# Tuning a minibinder against a DNA ligase D phosphoesterase domain

The binder covers a patch of β-strands and flanking loops on a DNA ligase D 3'-phosphoesterase domain-containing protein. Hydrophobic side chains fill the middle of the patch, with lysines and aspartates around the rim.

Target sequence: MPIFVIHEHRAKKLHWDLRLESGGVLKSWAVPKQPPRSKNLKRLAISVEDHPKSYANFQGEIKEGYGKGRVRIWDKGNYSFESKSPKKLVFILQGKILKGKYCLIKADFKDSDDKKKNDQWLFFRIK

Starting 65-residue minibinder: MSEEERFLIRYRYLKKKLEKALAEAKKNPGSKKLKRRAKKIAFQAAEAGDEEAVELYEKVVKELN

Modelled complex:
């Protein structure tokens, strides 16, 4: 079964990185607030560049650059897709913290004022 | 005021704003700008609301695309 990991990144701005193993890489989203544990709580998630699968085990300090700070594994486990489309992912997480059915829904519009807002998704628990 | 009450107040505001944006987009069906604005407001409403708000967002996108 493919793995997922959620890194907690204590940089200048604290955030979490959701990473789903798919197609030989870690598909990744930056989540500015702690990932949702309860139904109805929704988090903004910003899609970012793919990461190598080996990055899933990384913990430690990034000493230089924009992402300078401490990274730890916040949650990790297996996952499976229930459904998958370019703009909507429904998947089951079998983590130590996050367990259940989750959804990522992509914002289907361009925000010409901010490219980061064009990569926005909602991340939330269904079940 | 609780966080749940603040989300409900925000959702009601965004839903009213969405209704106006959809009406404007329908009056100007060639305007990509008005469609993008309506989809953006629907996305903000989906963030603040419940499962029904997410379904509304998906419906708005399908209708305007």

On binder helix 2, F43 sits among target A107, F109, Q120, W121 and L122. On helix 3, V54, Y57 and E58 meet target F124, I105 and K88, respectively.

All structures and binding changes here are computed, and none is confirmed by measurement. Each round is compared with the baseline, meaning the best design so far.

## Round 1: F43M and V54F

The F43M/V54F variant is predicted to associate far less readily than the baseline. Methionine replaces the binder's central aromatic ring, while phenylalanine adds bulk where valine fits against target K42 and F124. Lost packing and crowding are both plausible, but the variant has no reliable pose to check.

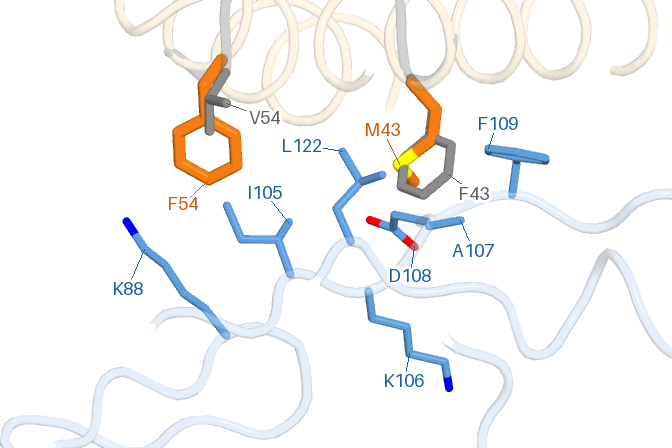
F43M and V54F overlaid on the earlier pose near target I105, F109 and L122, with old side chains gray, new ones orange and target residues blue. Only one of the repeated predictions is pictured each time, with dashes for its possible hydrogen bonds; a bond that most other predictions lack is treated as absent in the text.

## Round 2: K39L and F43M

Against the target, the K39L/F43M form is predicted to perform far worse. Both original side chains lean on target F109, and the variant cannot be placed with confidence. Two large losses now share F43M, which casts suspicion on it without isolating it.

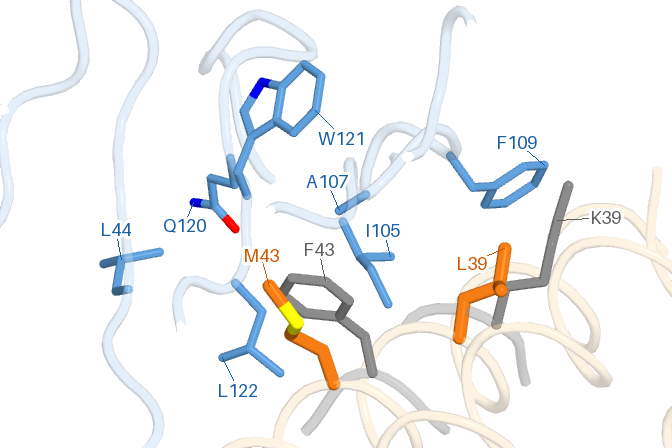
F43M and K39L near target A107, F109, W121 and L122.

## Round 3: R36K and K40N

Should R36K and K40N be adopted, the target is expected to be held more weakly. Binder R36 rests on target K110, and binder K40 forms a salt bridge with target D111. The new contacts are uncertain, but a short, neutral asparagine cannot reproduce that charge pair.

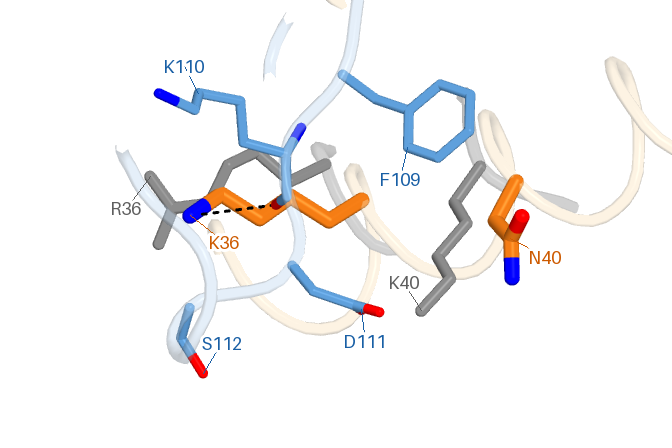
R36K and K40N beside target F109, K110 and D111.

## Round 4: K40M and V61Y

The K40M/V61Y change seems to hurt predicted binding. Methionine resembles lysine's greasy stem but offers target D111 no charge, and tyrosine needs more room than the valine touching target D108. With no dependable pose, either could be responsible.

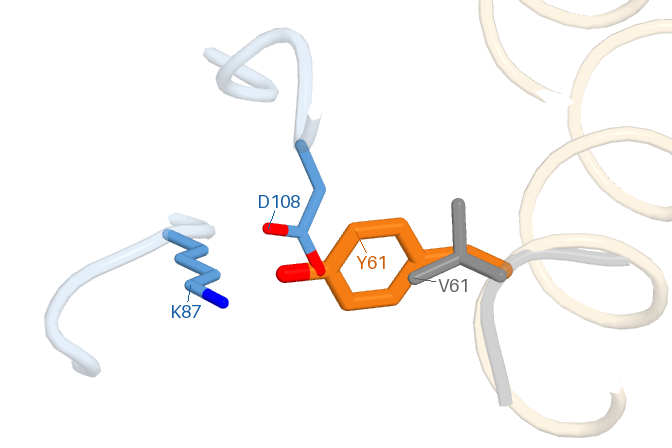
V61Y overlaid on the earlier pose near target K87 and D108.

## Round 5: F43Y and E58K

The F43Y/E58K variant is one to drop, with weaker predicted binding and an unresolved pose. Tyrosine brings a hydroxyl into largely hydrophobic surroundings. E58K turns the salt-bridge partner of target K88 into a like charge, which probably repels it.

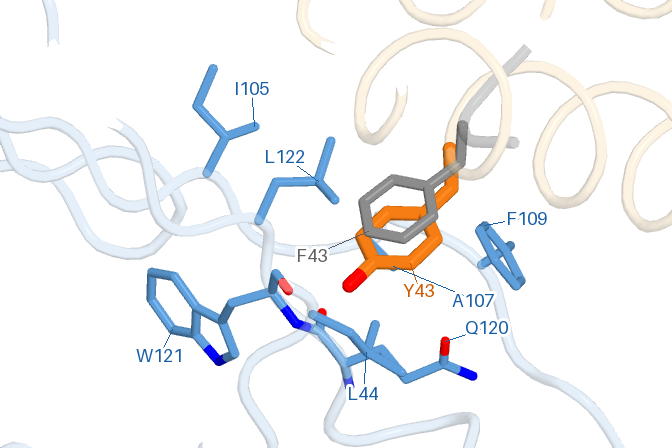
F43Y overlaid on the earlier pose among target A107, F109, Q120 and L122.

## Round 6: D50E and Y57V

If you make D50E and Y57V, predicted binding falls sharply. Binder D50 only grazes target K42, whereas binder Y57 lies against target I105 and hydrogen-bonds to the backbone of K106 and D108. No clear pose emerges, but valine lacks both the reach and the hydroxyl for that job.

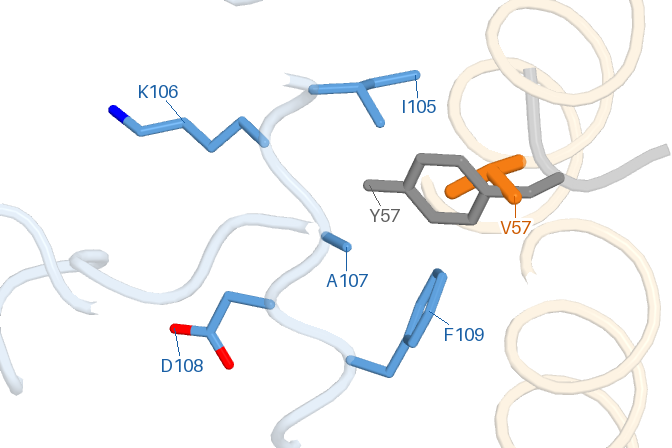
Y57V beside target I105, K106 and D108.

## Round 7: E51R and Y57Q

The E51R/Y57Q variant is modelled as associating far less readily, with no settled placement. Binder E51 hardly reaches target I126, so losing the tyrosine is again the likelier cause. Glutamine can hydrogen-bond, but has no ring to lay against target I105.

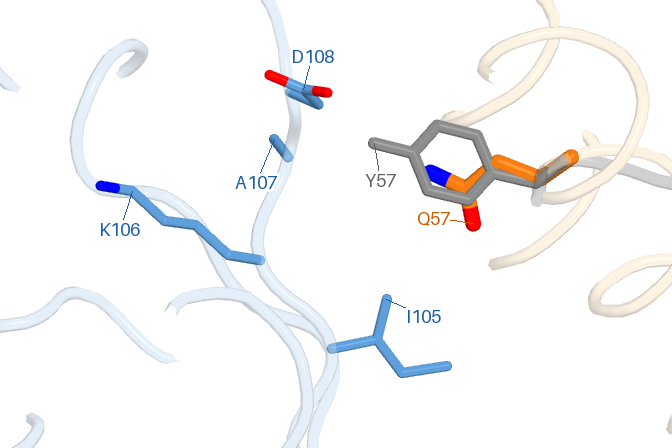
Y57Q overlaid on the earlier pose near target I105, K106 and D108.

## Round 8: R36A and E58R

The R36A/E58R form performs far worse in the prediction, so the starting design remains the baseline. Alanine removes the side chain that reaches target K110, and arginine puts a positive charge opposite target K88. Repulsion would fit round 5 too, though this pose is also uncertain.

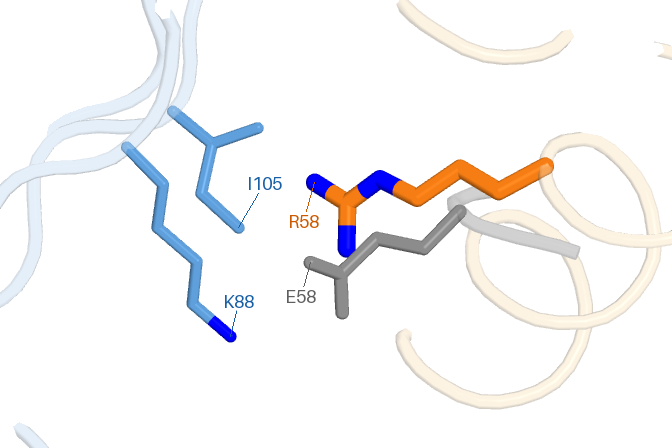
E58R overlaid on the earlier pose near target K88 and I105.

## Round 9: E47Y and V60I

Adopt E47Y and V60I, and the target is expected to be held more tightly. Binder E47 touches only target L122, while tyrosine keeps that contact and adds K42, R43 and L44. A broad ring suits leucines and the long stems of basic residues. Binder position 60 makes no steady contact either way, so the tyrosine is the likelier contributor, though it is not tested alone. Both mutations enter the baseline.

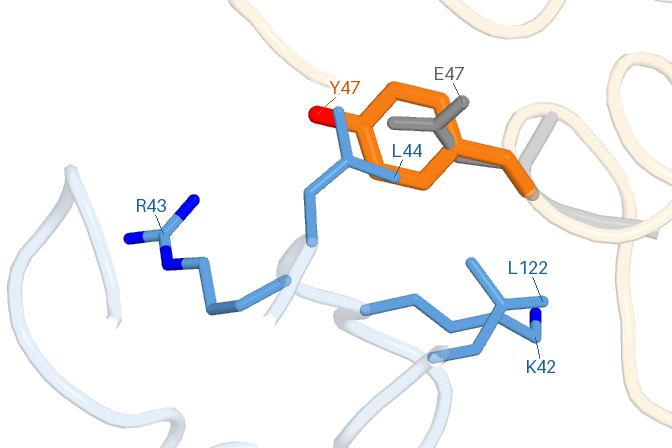
E47Y beside target K42, R43, L44 and L122.

## Round 10: F43W and Y47I

The F43W/Y47I change appears to hurt computed binding. Both original rings touch target L122. Tryptophan may be too large for its site and isoleucine too short to span target K42 through L44, but there is no trustworthy pose to confirm either.

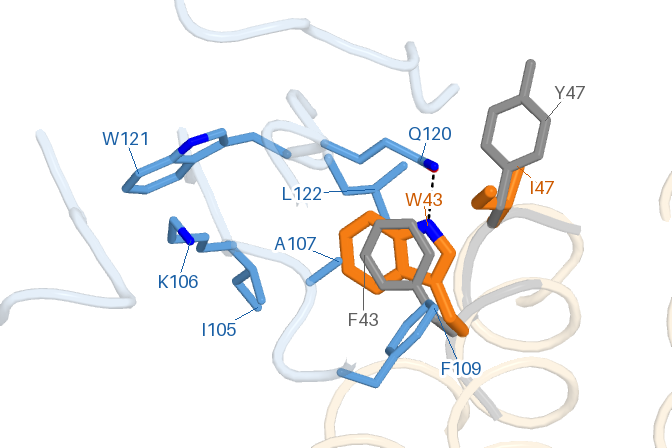
F43W and Y47I with target A107, F109, W121 and L122.

## Round 11: Y47I and E58S

The Y47I/E58S variant is a drop, predicted to bind far worse. It gives up both the newly gained ring and the charge that pairs with target K88. Its placement is unclear, and the two costs cannot be separated.

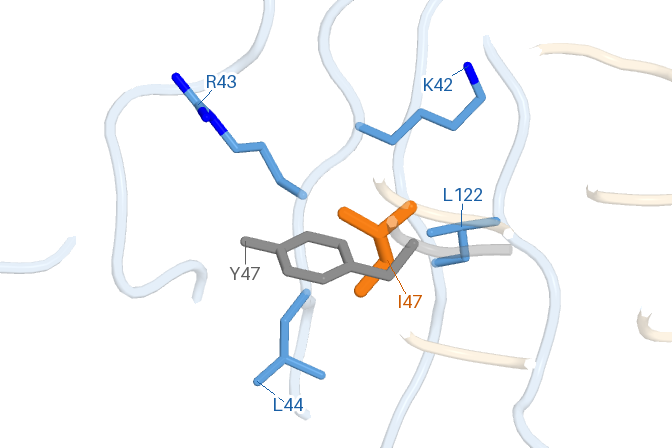
Y47I near target K42, R43, L44 and L122.

## Round 12: F7N and K59R

Make F7N and K59R, and predicted binding rises sharply. On binder helix 1, F7 rests against target L41, which asparagine only brushes. Binder E4 now settles against target N40 and L41 and hydrogen-bonds to N40, so removing the ring may let the helix sit better. Binder position 59 has no steady contact before or after, but an indirect contribution remains possible. Both mutations carry forward.

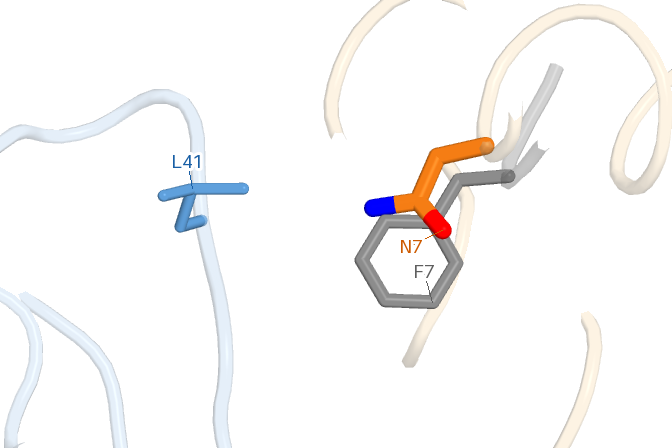
F7N beside target L41.

## Round 13: L8A and R36Q

The L8A/R36Q variant is predicted to associate more readily and becomes the baseline. Going into this round, binder R36 forms a salt bridge with target D114. Glutamine instead lies on target F109 and hydrogen-bonds to the backbone of K110, which may hold this loop better than a flexible charge pair. Binder position 8 makes no lasting contact, though its share is not isolated.

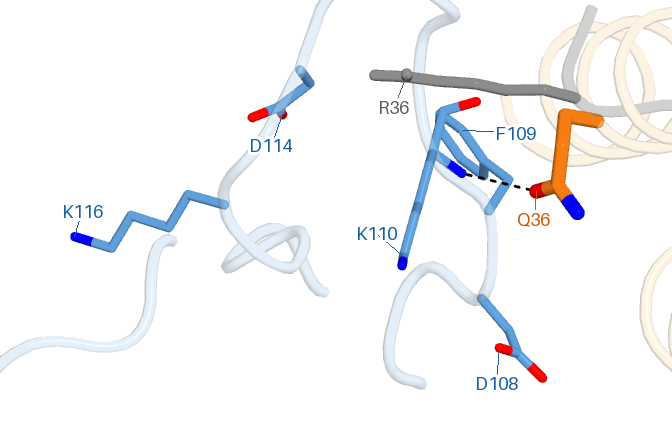
R36Q near target F109, K110 and D114.

## Round 14: K40F and Y57K

Against the target, the K40F/Y57K form is computed to perform far worse, without a convincing pose. Phenylalanine cannot form the salt bridge to target D111, and lysine is a poor stand-in for the tyrosine on target I105. The ring and the charge apparently cannot trade places.

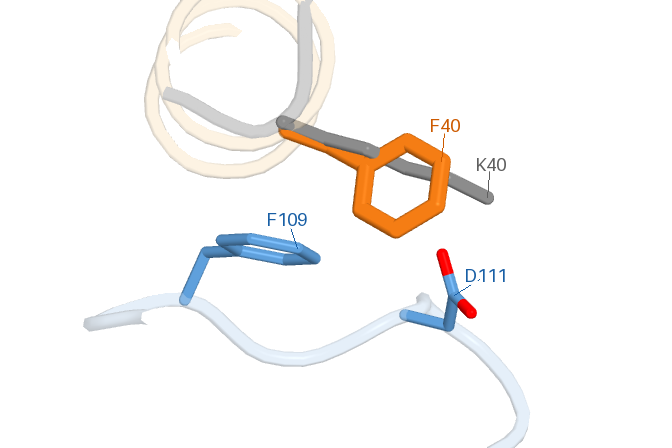
K40F overlaid on the earlier pose beside target F109 and D111.

## Round 15: K40N and Y47M

Should K40N and Y47M go in, the predicted hold becomes far weaker. Asparagine still touches target F109 but loses D111, while methionine reaches target K42, L44 and L122 but not R43. Binder F43 picks up target L44, yet binder Y57 loses its contact with target I105 and its hydrogen bond to K106. This suggests that changes on helix 2 can unseat helix 3.

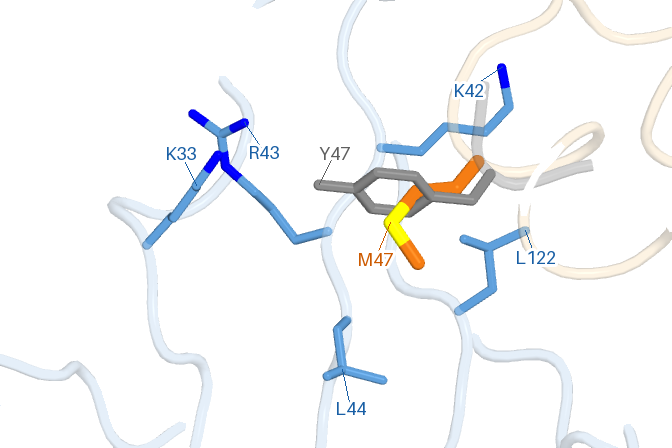
Y47M near target K42, R43, L44 and L122.

## Round 16: A8E and Y47E

The A8E/Y47E change seems to hurt predicted binding badly. Back at binder position 47, glutamate touches only target L122, losing K42 and R43 despite their opposite charge. Binder Y57 again loses target I105 and K106, while binder position 8 still has no steady contact. As in round 9, coverage appears to matter more here than charge.

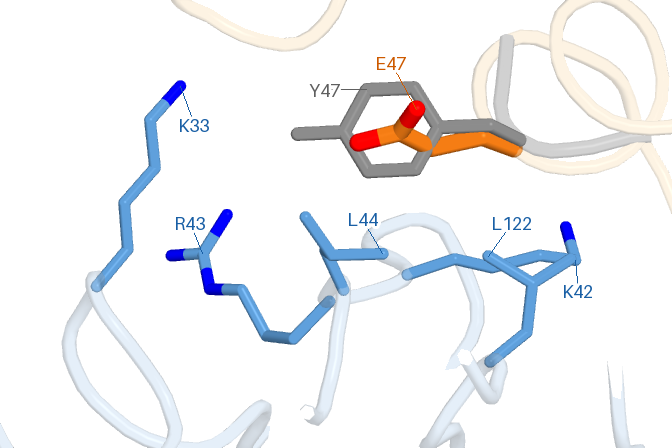
Y47E near target K42, R43 and L122.

## Round 17: Q36V and K39A

The Q36V/K39A variant is a drop, with far weaker predicted binding and no well-defined pose. Both mutations shorten side chains that rest on target F109, probably leaving it less covered. Valine also lacks an amide to bond with the backbone of target K110.

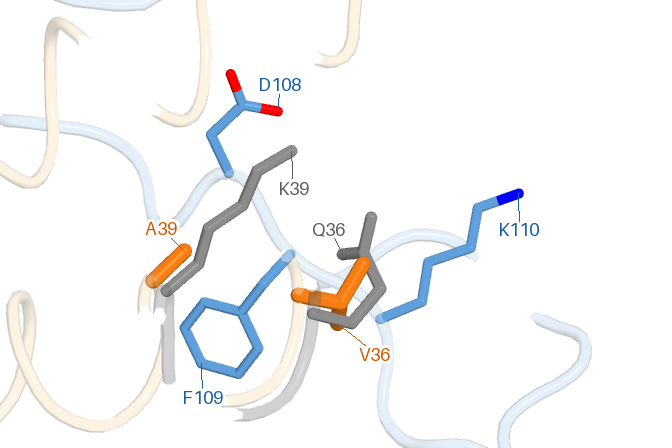
Q36V and K39A overlaid on the earlier pose near target D108, F109 and K110.

## Round 18: E51D and E58I

If you make E51D and E58I, modelled binding drops steeply. Binder position 51 stays marginal, while isoleucine loses the salt bridge to target K88 and merely skims I105. Binder Y47 gains target L44, but binder E3 and E4 slip off target L41, and binder Q36 off target F109. The salt bridge may therefore help position the whole binder.

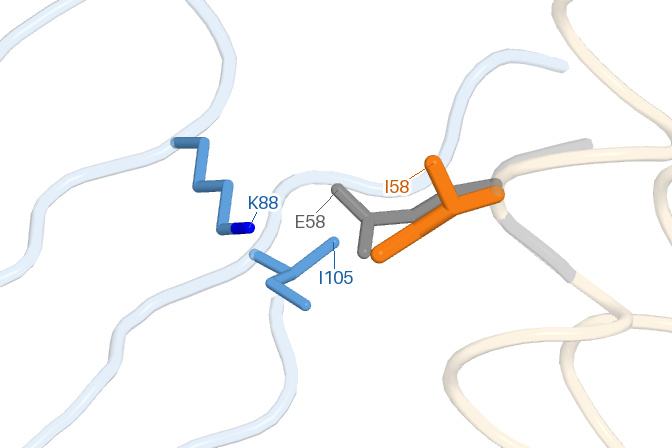
E58I beside target K88 and I105.

## Round 19: A46I and V54Y

The A46I/V54Y variant is predicted to associate far less readily, so the baseline stands. Binder A46 hydrogen-bonds through its backbone to target K42, and binder V54 fits against target K42 and F124. The new pose is unreliable, but crowding would explain both this result and round 1.

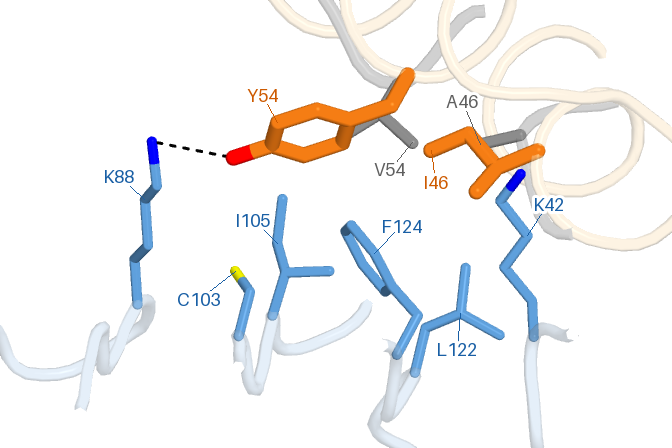
V54Y and A46I near target K42, I105, L122 and F124.

## The best design and what this target wants

The best design comes from round 13 and carries F7N, L8A, R36Q, E47Y, K59R and V60I. It is predicted to bind far better than the start, with a confidently modelled interface.

Final sequence: MSEEERNAIRYRYLKKKLEKALAEAKKNPGSKKLKQRAKKIAFQAAYAGDEEAVELYERIVKELN

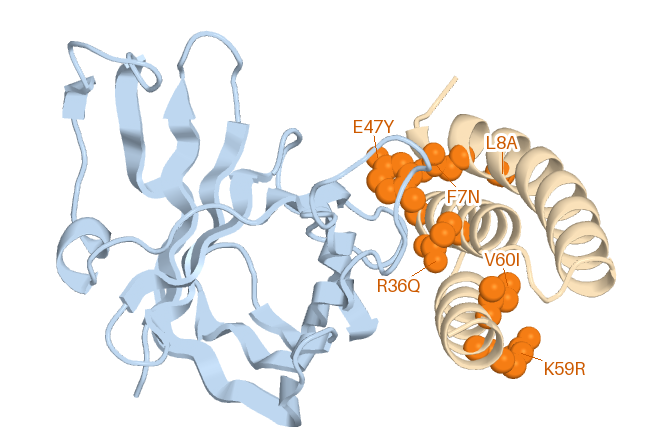
The final complex, with the target pale blue, the binder pale orange and side chains that differ from the start as orange spheres.

Mutations come in pairs throughout, so preferences at single positions are inferences. The predictions favor three binder aromatics: F43 between target F109 and L122, Y47 across target K42, R43 and L122, and Y57 on target I105, hydrogen-bonded to the neighboring backbone.

Around them, the predictions favor a positive binder K40 facing target D111 and a negative binder E58 facing target K88. Binder Q36 and K39 cover target F109, with the glutamine also bonding to the loop backbone. Compact side chains suit binder positions 46 and 54, and a small polar residue at 7 appears to let helix 1 meet target N40 and L41.

The changes to avoid, by these predictions, are replacing any of the three rings, neutralizing or reversing the charges at binder positions 40 and 58, trimming the cover over target F109, and adding bulk at binder positions 46, 54 or 61.